# A nanobody against a YchJ-like middle NTF2-like domain-containing protein from Gammaproteobacteria bacterium

Target sequence: MKKQSPCPCNSGDLYASCCEPVLNGKLPRTAEQLMRSRYTAFTQNNEAYLLLSWHRSTRPKALNLADEKKIKWVDLKVLGHDPGETSAIVEFIARYKINGKAGKIHERSRFIKEGDRWFYVDGDQY

Starting nanobody (VHH), numbered sequentially along the chain: QVQLQESGGGLVQPGGSLRLSCAASGTTIRLTKMGWYRQAPGKERELVASINFVGYKLYAESVEGRFTISRDNVKNTLYLQMNSLKPEDTAMYYCRDYSYDSWGQGTQVTVSS

Predicted structure:
Amino acid sequence: MKKQSPCPCNSGDLYASCCEPVLNGKLPRTAEQLMRSRYTAFTQNNEAYLLLSWHRSTRPKALNLADEKKIKWVDLKVLGHDPGETSAIVEFIARYKINGKAGKIHERSRFIKEGDRWFYVDGDQY
Amino acid sequence: QVQLQESGGGLVQPGGSLRLSCAASGTTIRLTKMGWYRQAPGKERELVASINFVGYKLYAESVEGRFTISRDNVKNTLYLQMNSLKPEDTAMYYCRDYSYDSWGQGTQVTVSS
């Protein structure tokens, strides 16, 4: 269904060459790649992936994404990143609509790497 | 074990403002869905406002434009800024952590003319 679709993360690549392998178990090489895969997981209501990629120190017990189906994600824009070997920051804007009304999430997200795996930790929203 | 403690309630005149706080421990409120509920005497508890893990905010129709939910990651504290208060806002206000389905003890808000 999405073999030729643009990736929801707005990377400019096809879904099958961008987020799909990562969602299916390929390890992200960078925190930005993880962040993009997590955005795509949100567009797909993929709660399991979101919890799996969330660092245990901050991971919620549940996200209740079924209650949030009214959110229609519009696009993602990565504003910048501060890469590092074991920690990184990625800043982004994600735009959405609910009941026809536009909104946005502007976040500076913190990521850490343990072993070969990047995890989302938390972030500041503006 | 999740613990939620509300504060900031009180007696105010109509048109006044209050800011409620909910200090949390045993949960990271930034990363979970949180909410404020209220219960007036003789009525059922009702949702006032919620904020989900991406920061999307939802308000009851009766408070939209007057109340603002927010949170402070450093203090692990949820807030409800209540402006233009009306007598019908009089209620016990409760904080909720949806991930653990946990509730605070409540803080009383009384708006009297």

All structures and changes in binding described here are computed, not measured in the lab.

## The binder's CDR loops

The first mutant, T32V/K33N, removes a hydroxyl and a positive charge from the binder's CDR1. What Thr32 and Lys33 touch is unknown, because the starting design has no reliable placement on the target. With T32V/K33N in place, the binder plausibly binds worse, according to the prediction. Its placement is also uncertain, and the start remains the reference, the best design so far.

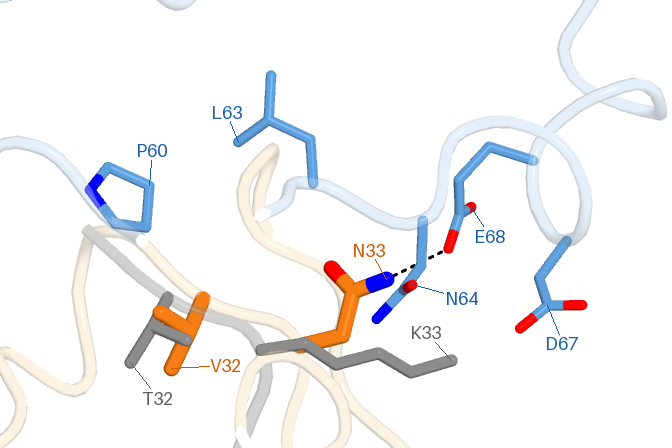
T32V/K33N with target Pro60, Asn64, Asp67 and Glu68, showing old side chains in gray, new ones in orange and target residues in blue. Only one of the repeated predictions is pictured each time, with dashes for its possible hydrogen bonds; the description keeps to bonds found in a majority of the models.

N52Y/S99F puts aromatic rings in place of small polar residues in CDR2 and CDR3, neither with a known partner. In a word, the predicted result is worse. The rings find no dependable contacts, so there is no telling which matters.

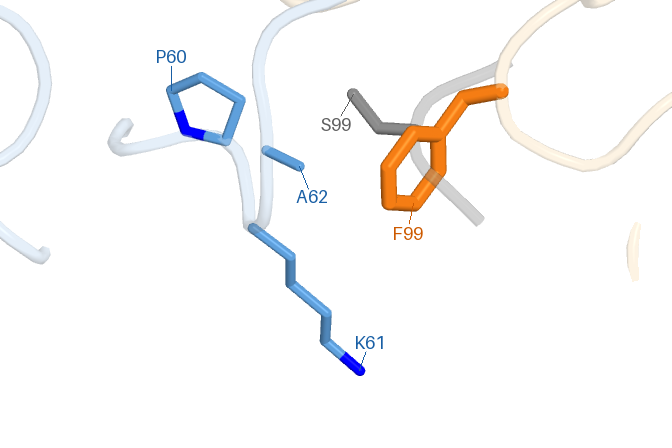
S99F with target Pro60, Lys61 and Ala62.

T32V/K33S returns to the unplaced CDR1 pair, now with serine at 33. It leaves the nanobody a weaker predicted binder, still without a settled position. Both mutants at this pair add valine and lose lysine, so those effects cannot be separated.

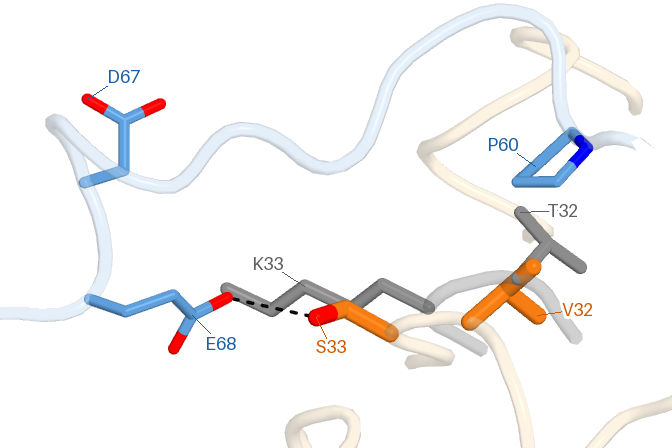
T32V/K33S with target Pro60, Asp67 and Glu68.

N52V/G55L makes CDR2 more hydrophobic at Asn52 and Gly55, whose partners are undefined. The binder is expected to bind less tightly. No clear interface emerges, though losing glycine may restrict the shapes the loop can take.

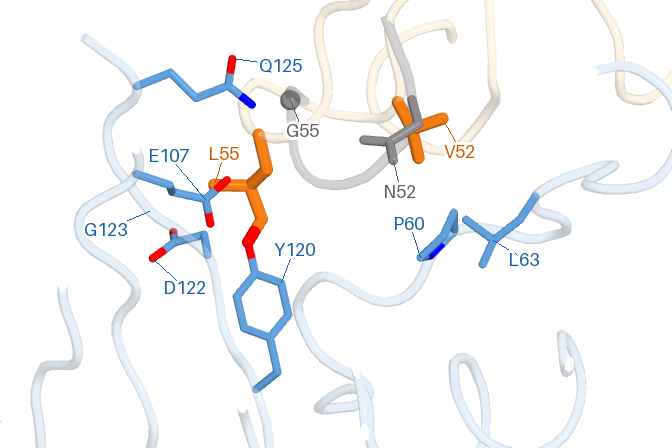
N52V/G55L with target Leu63, Glu107 and Tyr120, the old binder laid onto the new pose.

S99T/Y100F adds a methyl group and removes a hydroxyl at two CDR3 residues with no assigned contacts. Predicted affinity goes down. The docking stays ambiguous and offers no explanation.

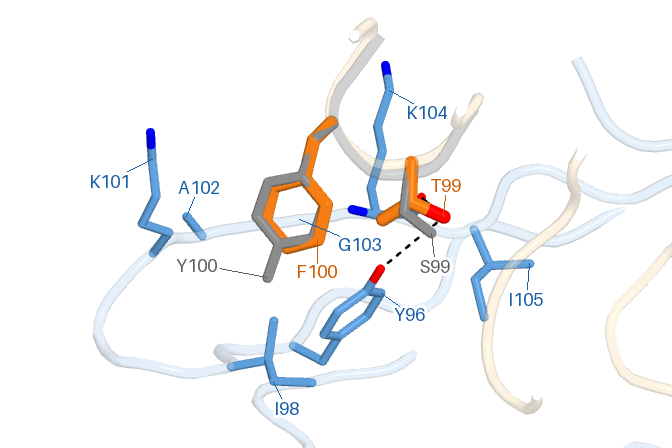
S99T/Y100F with target Tyr96, Ile98 and Ile105, the old binder laid onto the new pose.

V54L/S99I enlarges Val54 in CDR2 and makes Ser99 in CDR3 hydrophobic; neither has an established partner. The modelled binder plausibly binds worse. The extra hydrocarbon gives it no definite place to sit.

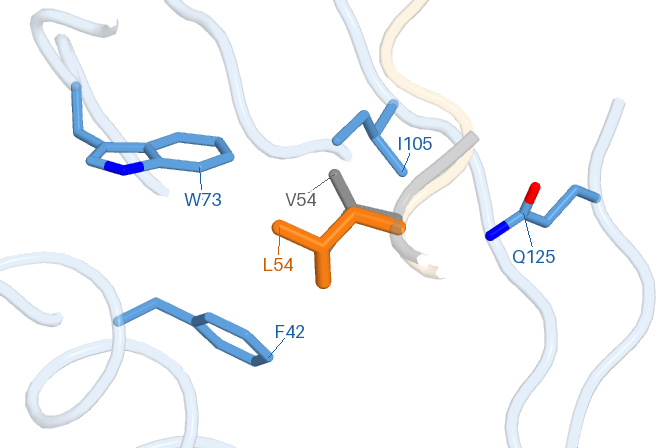
V54L with target Phe42, Trp73 and Ile105.

F53L/Y98W trades the ring of Phe53 in CDR2 for an aliphatic chain and enlarges the ring of Tyr98 in CDR3, both in unknown surroundings. The one-word forecast is worse. The new contacts are too uncertain to suggest why.

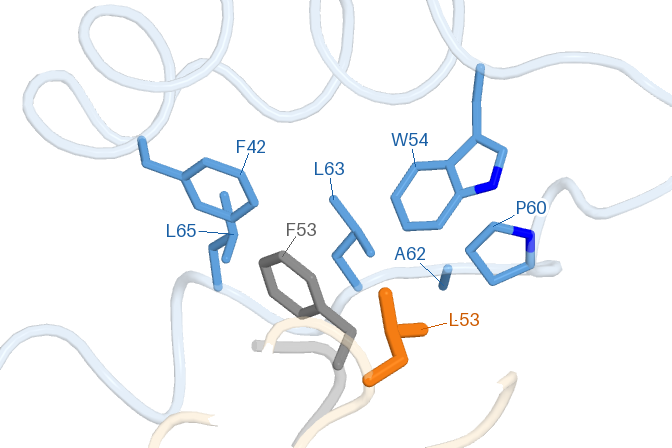
F53L with target Phe42, Trp54, Leu63 and Leu65.

R30S/Y100R takes an arginine out of CDR1 and puts one into CDR3, at positions with no trustworthy contacts. This leaves a weaker binder in the prediction. Net charge is unchanged, so its location or the lost ring may matter, but the complex remains unresolved.

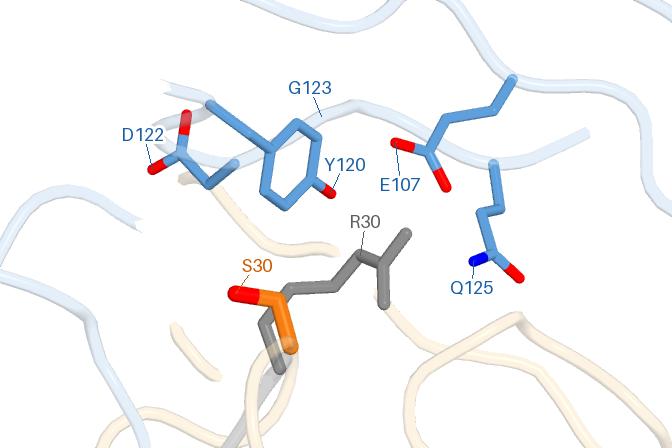
R30S with target Glu107, Asp122 and Gln125.

T32I/K33N tries a larger hydrophobic residue at the same unplaced CDR1 pair. The binder is expected to bind less tightly, and again has no firm placement. All three mutants lacking Lys33 fare worse, although each also loses Thr32.

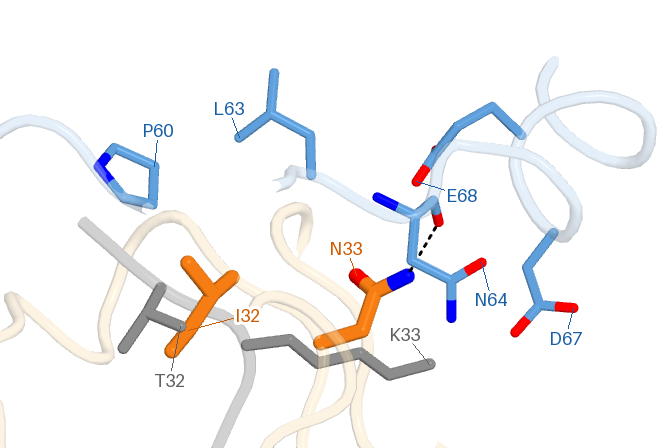
T32I/K33N with target Pro60, Asn64, Asp67 and Glu68.

F53S/G55A strips the ring from Phe53 and adds a methyl group at Gly55, CDR2 residues with undetermined contacts. Computed affinity falls. Lost hydrophobic surface or a stiffer loop could be responsible, but no reliable structure distinguishes them.

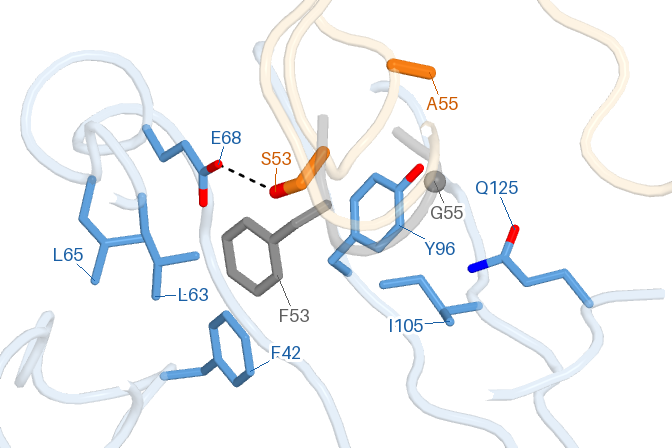
F53S/G55A with target Phe42, Leu65, Tyr96 and Ile105.

V54L/S99W pairs leucine in CDR2 with tryptophan in CDR3, where the old valine and serine have no known partners. The prediction is that it plausibly binds worse. As with V54L/S99I, added bulk yields no well-defined interface.

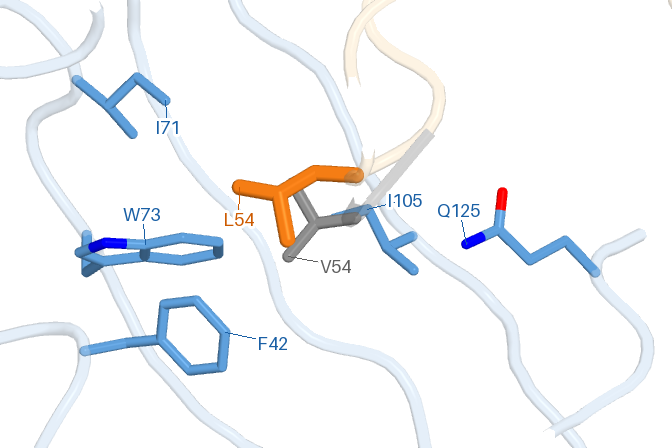
V54L with target Phe42, Ile71, Trp73 and Ile105.

R30P/Y56P puts proline into both CDR1 and CDR2, replacing an arginine and a tyrosine whose contacts are unclear. Summed up in a word, the prediction is worse. The binder stays unplaced, and backbone restraint or the lost side chains could be the cause. None of the replacements so far is kept.

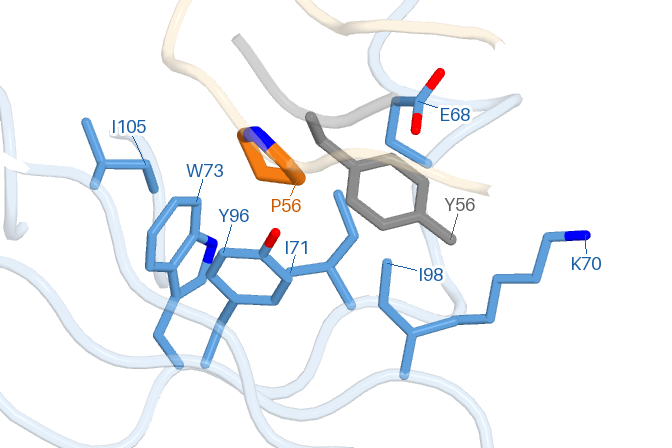
Y56P with target Ile71, Tyr96 and Ile98.

L31Y/Y98N adds an aromatic ring to CDR1 and exchanges one in CDR3 for a small amide. Neither Leu31 nor Tyr98 has an identifiable partner. The pair leaves the nanobody a far stronger predicted binder and becomes the reference.

The complex now has a defined arrangement. Binder Tyr31 rests against target Trp54, Tyr120 and Asp122, while the backbone of binder Asn98 hydrogen-bonds to target Asn64. Tyrosine plausibly suits this aromatic patch by offering a broad, flat face. Asparagine may let CDR3 approach more closely than tyrosine, or the tryptophan tried earlier, allows. Neither replacement is tested alone, so the gain belongs to the pair.

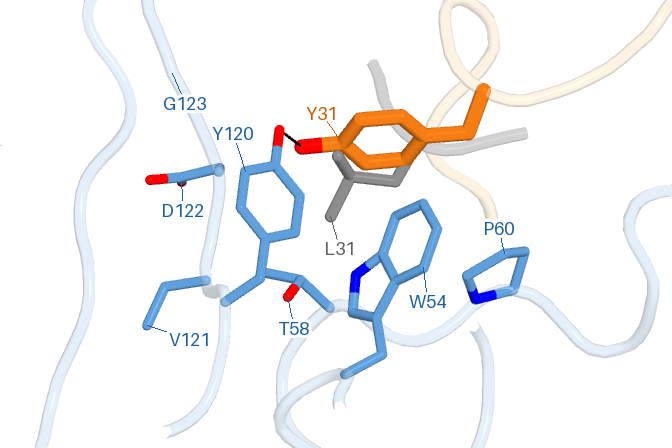
L31Y with target Trp54, Tyr120 and Asp122.

## Around target Glu68, Trp73 and the Lys61 loop

N52S/N98D shortens one binder asparagine and gives another a negative charge. In the reference, Asn52 lies against target Glu68 and hydrogen-bonds to it, and Asn98 makes its backbone bond to target Asn64. The binder is expected to bind far less tightly. It loses its defined placement, and the mutant is dropped. Serine may be too short to reach the glutamate. Aspartate could still make a backbone bond, so any harm at 98 more likely comes from its charge or an altered loop shape.

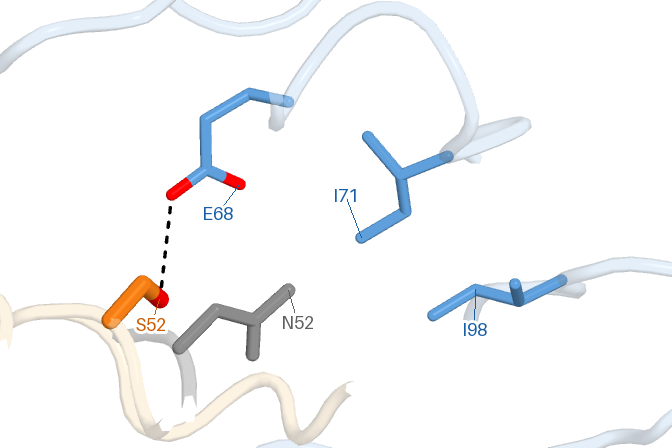
N52S with target Glu68, Ile71 and Ile98.

N52D/Y100T again changes binder Asn52, the partner of target Glu68. It also replaces binder Tyr100, which leans on target Lys61 and hydrogen-bonds to its backbone. Predicted affinity drops sharply. No dependable contacts remain, and the reference stands. Aspartate matches asparagine in size but lacks its hydrogen-bond donor and probably repels the glutamate. Threonine may also lack the reach of tyrosine.

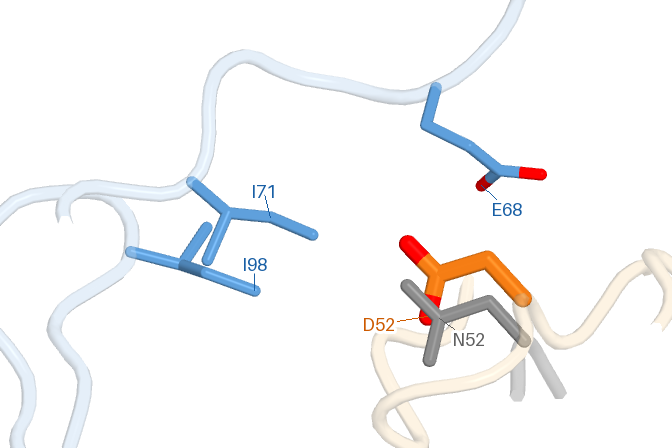
N52D with target Glu68, Ile71 and Ile98.

V54I/S99T adds a single carbon at each position. Binder Val54 nestles among target Ile71, Trp73, Tyr96 and Ile105, with a backbone hydrogen bond to Tyr96. Binder Ser99 hydrogen-bonds to the backbone of target Lys61 and Ala62. With V54I/S99T, the modelled binder plausibly binds far worse. Its position becomes uncertain, and neither replacement is kept. One or both sites probably have little spare room, consistent with the earlier losses with larger residues at each.

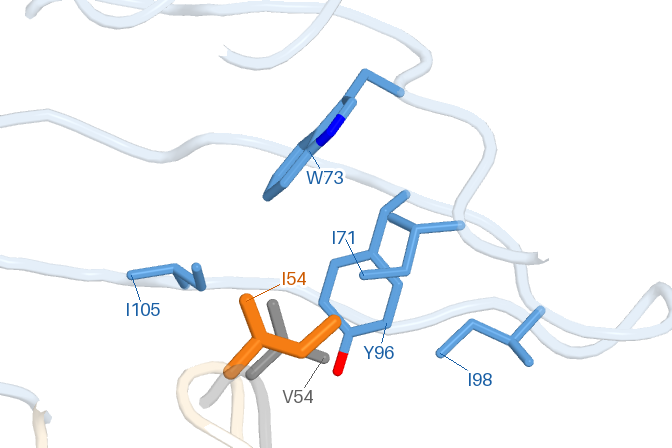
V54I with target Ile71, Trp73, Tyr96 and Ile105.

## CDR1 and CDR2 side chains

K33R/L58I makes conservative replacements in CDR1 and CDR2. Binder Lys33 forms a salt bridge with target Glu68, while binder Leu58 has no persistent contact. In a word, the predicted result is better, and this mutant becomes the reference. Arg33 keeps the salt bridge, and Ile58 likewise has no lasting partner. Arginine's flat guanidinium group may pair more favorably with the carboxylate, which would fit the losses with neutral residues at 33. The contacts themselves do not explain the gain, and an indirect effect of Ile58 is possible.

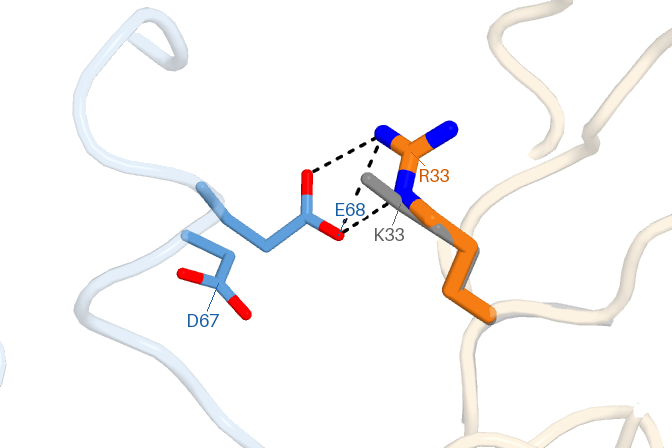
K33R with target Asp67 and Glu68.

N52S/V54F changes two CDR2 residues. Binder Asn52 still hydrogen-bonds to target Glu68, and binder Val54 still sits among target Ile71, Trp73, Tyr96 and Ile105. The pair leaves a much weaker predicted binder. It no longer docks in a definite way and is discarded. Phenylalanine may overfill a site where leucine and isoleucine also accompanied losses, but N52S appears in another large loss and could account for this one.

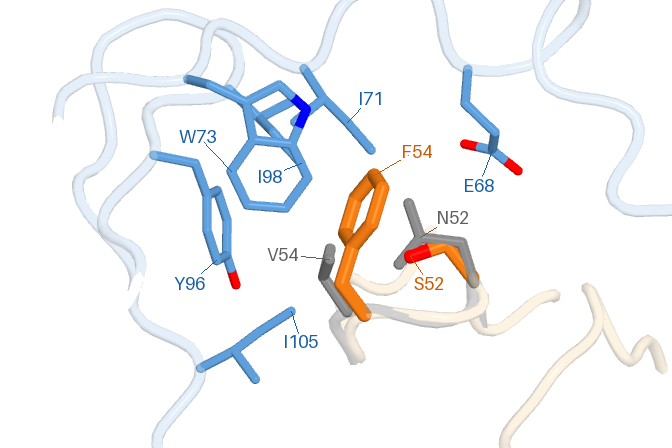
N52S/V54F with target Glu68, Ile71, Trp73 and Tyr96, the variant laid onto the earlier design's pose.

T28I/T32V makes two CDR1 threonines hydrophobic. Neither touches the target consistently in the reference. The binder is expected to bind more tightly, and both replacements are kept. Binder Ile28 now rests on target Thr58, and binder Val32 just grazes target Pro60 and Ala62. The gain may come from covering a little more nonpolar surface on this target loop. T32V also appeared in two early losses, but those lacked the positive charge at 33 and preceded L31Y/Y98N. Its own contribution remains unknown.

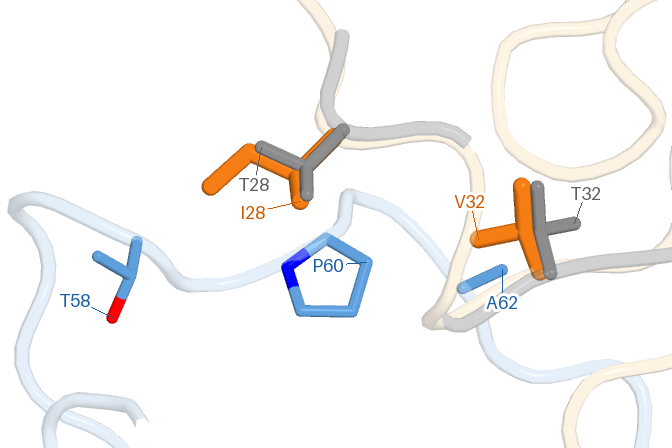
T28I/T32V with target Thr58, Pro60 and Ala62.

## The whole interface

The best design carries T28I/L31Y/T32V/K33R/L58I/Y98N. It is predicted to bind far better than the start, with a confidently modelled interface.

Final sequence: QVQLQESGGGLVQPGGSLRLSCAASGTIIRYVRMGWYRQAPGKERELVASINFVGYKIYAESVEGRFTISRDNVKNTLYLQMNSLKPEDTAMYYCRDNSYDSWGQGTQVTVSS

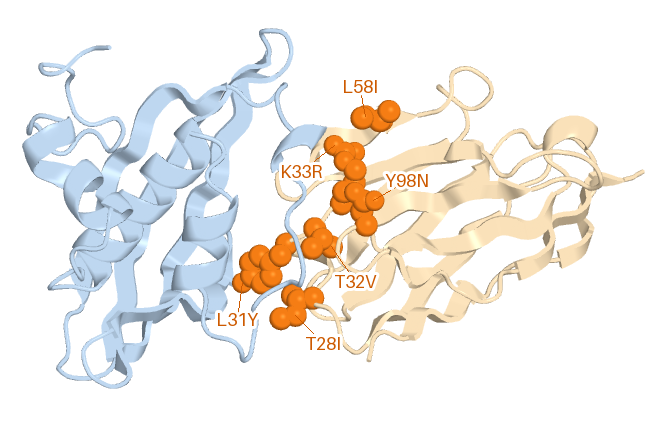
The final complex, with the target in pale blue, the binder in pale orange and side chains that differ from the start as orange spheres.

In CDR1, the predictions favor tyrosine at 31, stacked against target Trp54 and Tyr120 and now hydrogen-bonded to the latter. They also favor positive charges facing the target's glutamates. Binder Arg33 pairs with target Glu68, while binder Arg30 pairs with target Glu107, hydrogen-bonds to the Gly123 backbone and lies against Gln125. Hydrophobic residues at 28 and 32 are favored together beside the target's Thr58 to Ala62 stretch.

In CDR2, the favored residues are a neutral amide at 52 to bond with target Glu68, and a compact valine at 54 for the site around target Trp73 and Tyr96. The ring of binder Phe53 meets target Phe42, Leu65, Glu68, Ile71 and Trp73. Binder Tyr56 covers target Ile98 and hydrogen-bonds to target Asn99.

In CDR3, the predictions favor small, neutral polar residues, with Asn98 beside target Asn64 and Ser99 against the backbone of target Lys61 and Ala62. Binder Tyr100 lies along that lysine.

The predictions disfavor removing the charge at binder position 30 or 33, placing acids at 52 or 98, shortening Asn52, enlarging Val54 or Ser99, and replacing Phe53, Gly55 or Tyr100 with the residues tried. Every mutant changes two positions, so these preferences are inferred from pairs.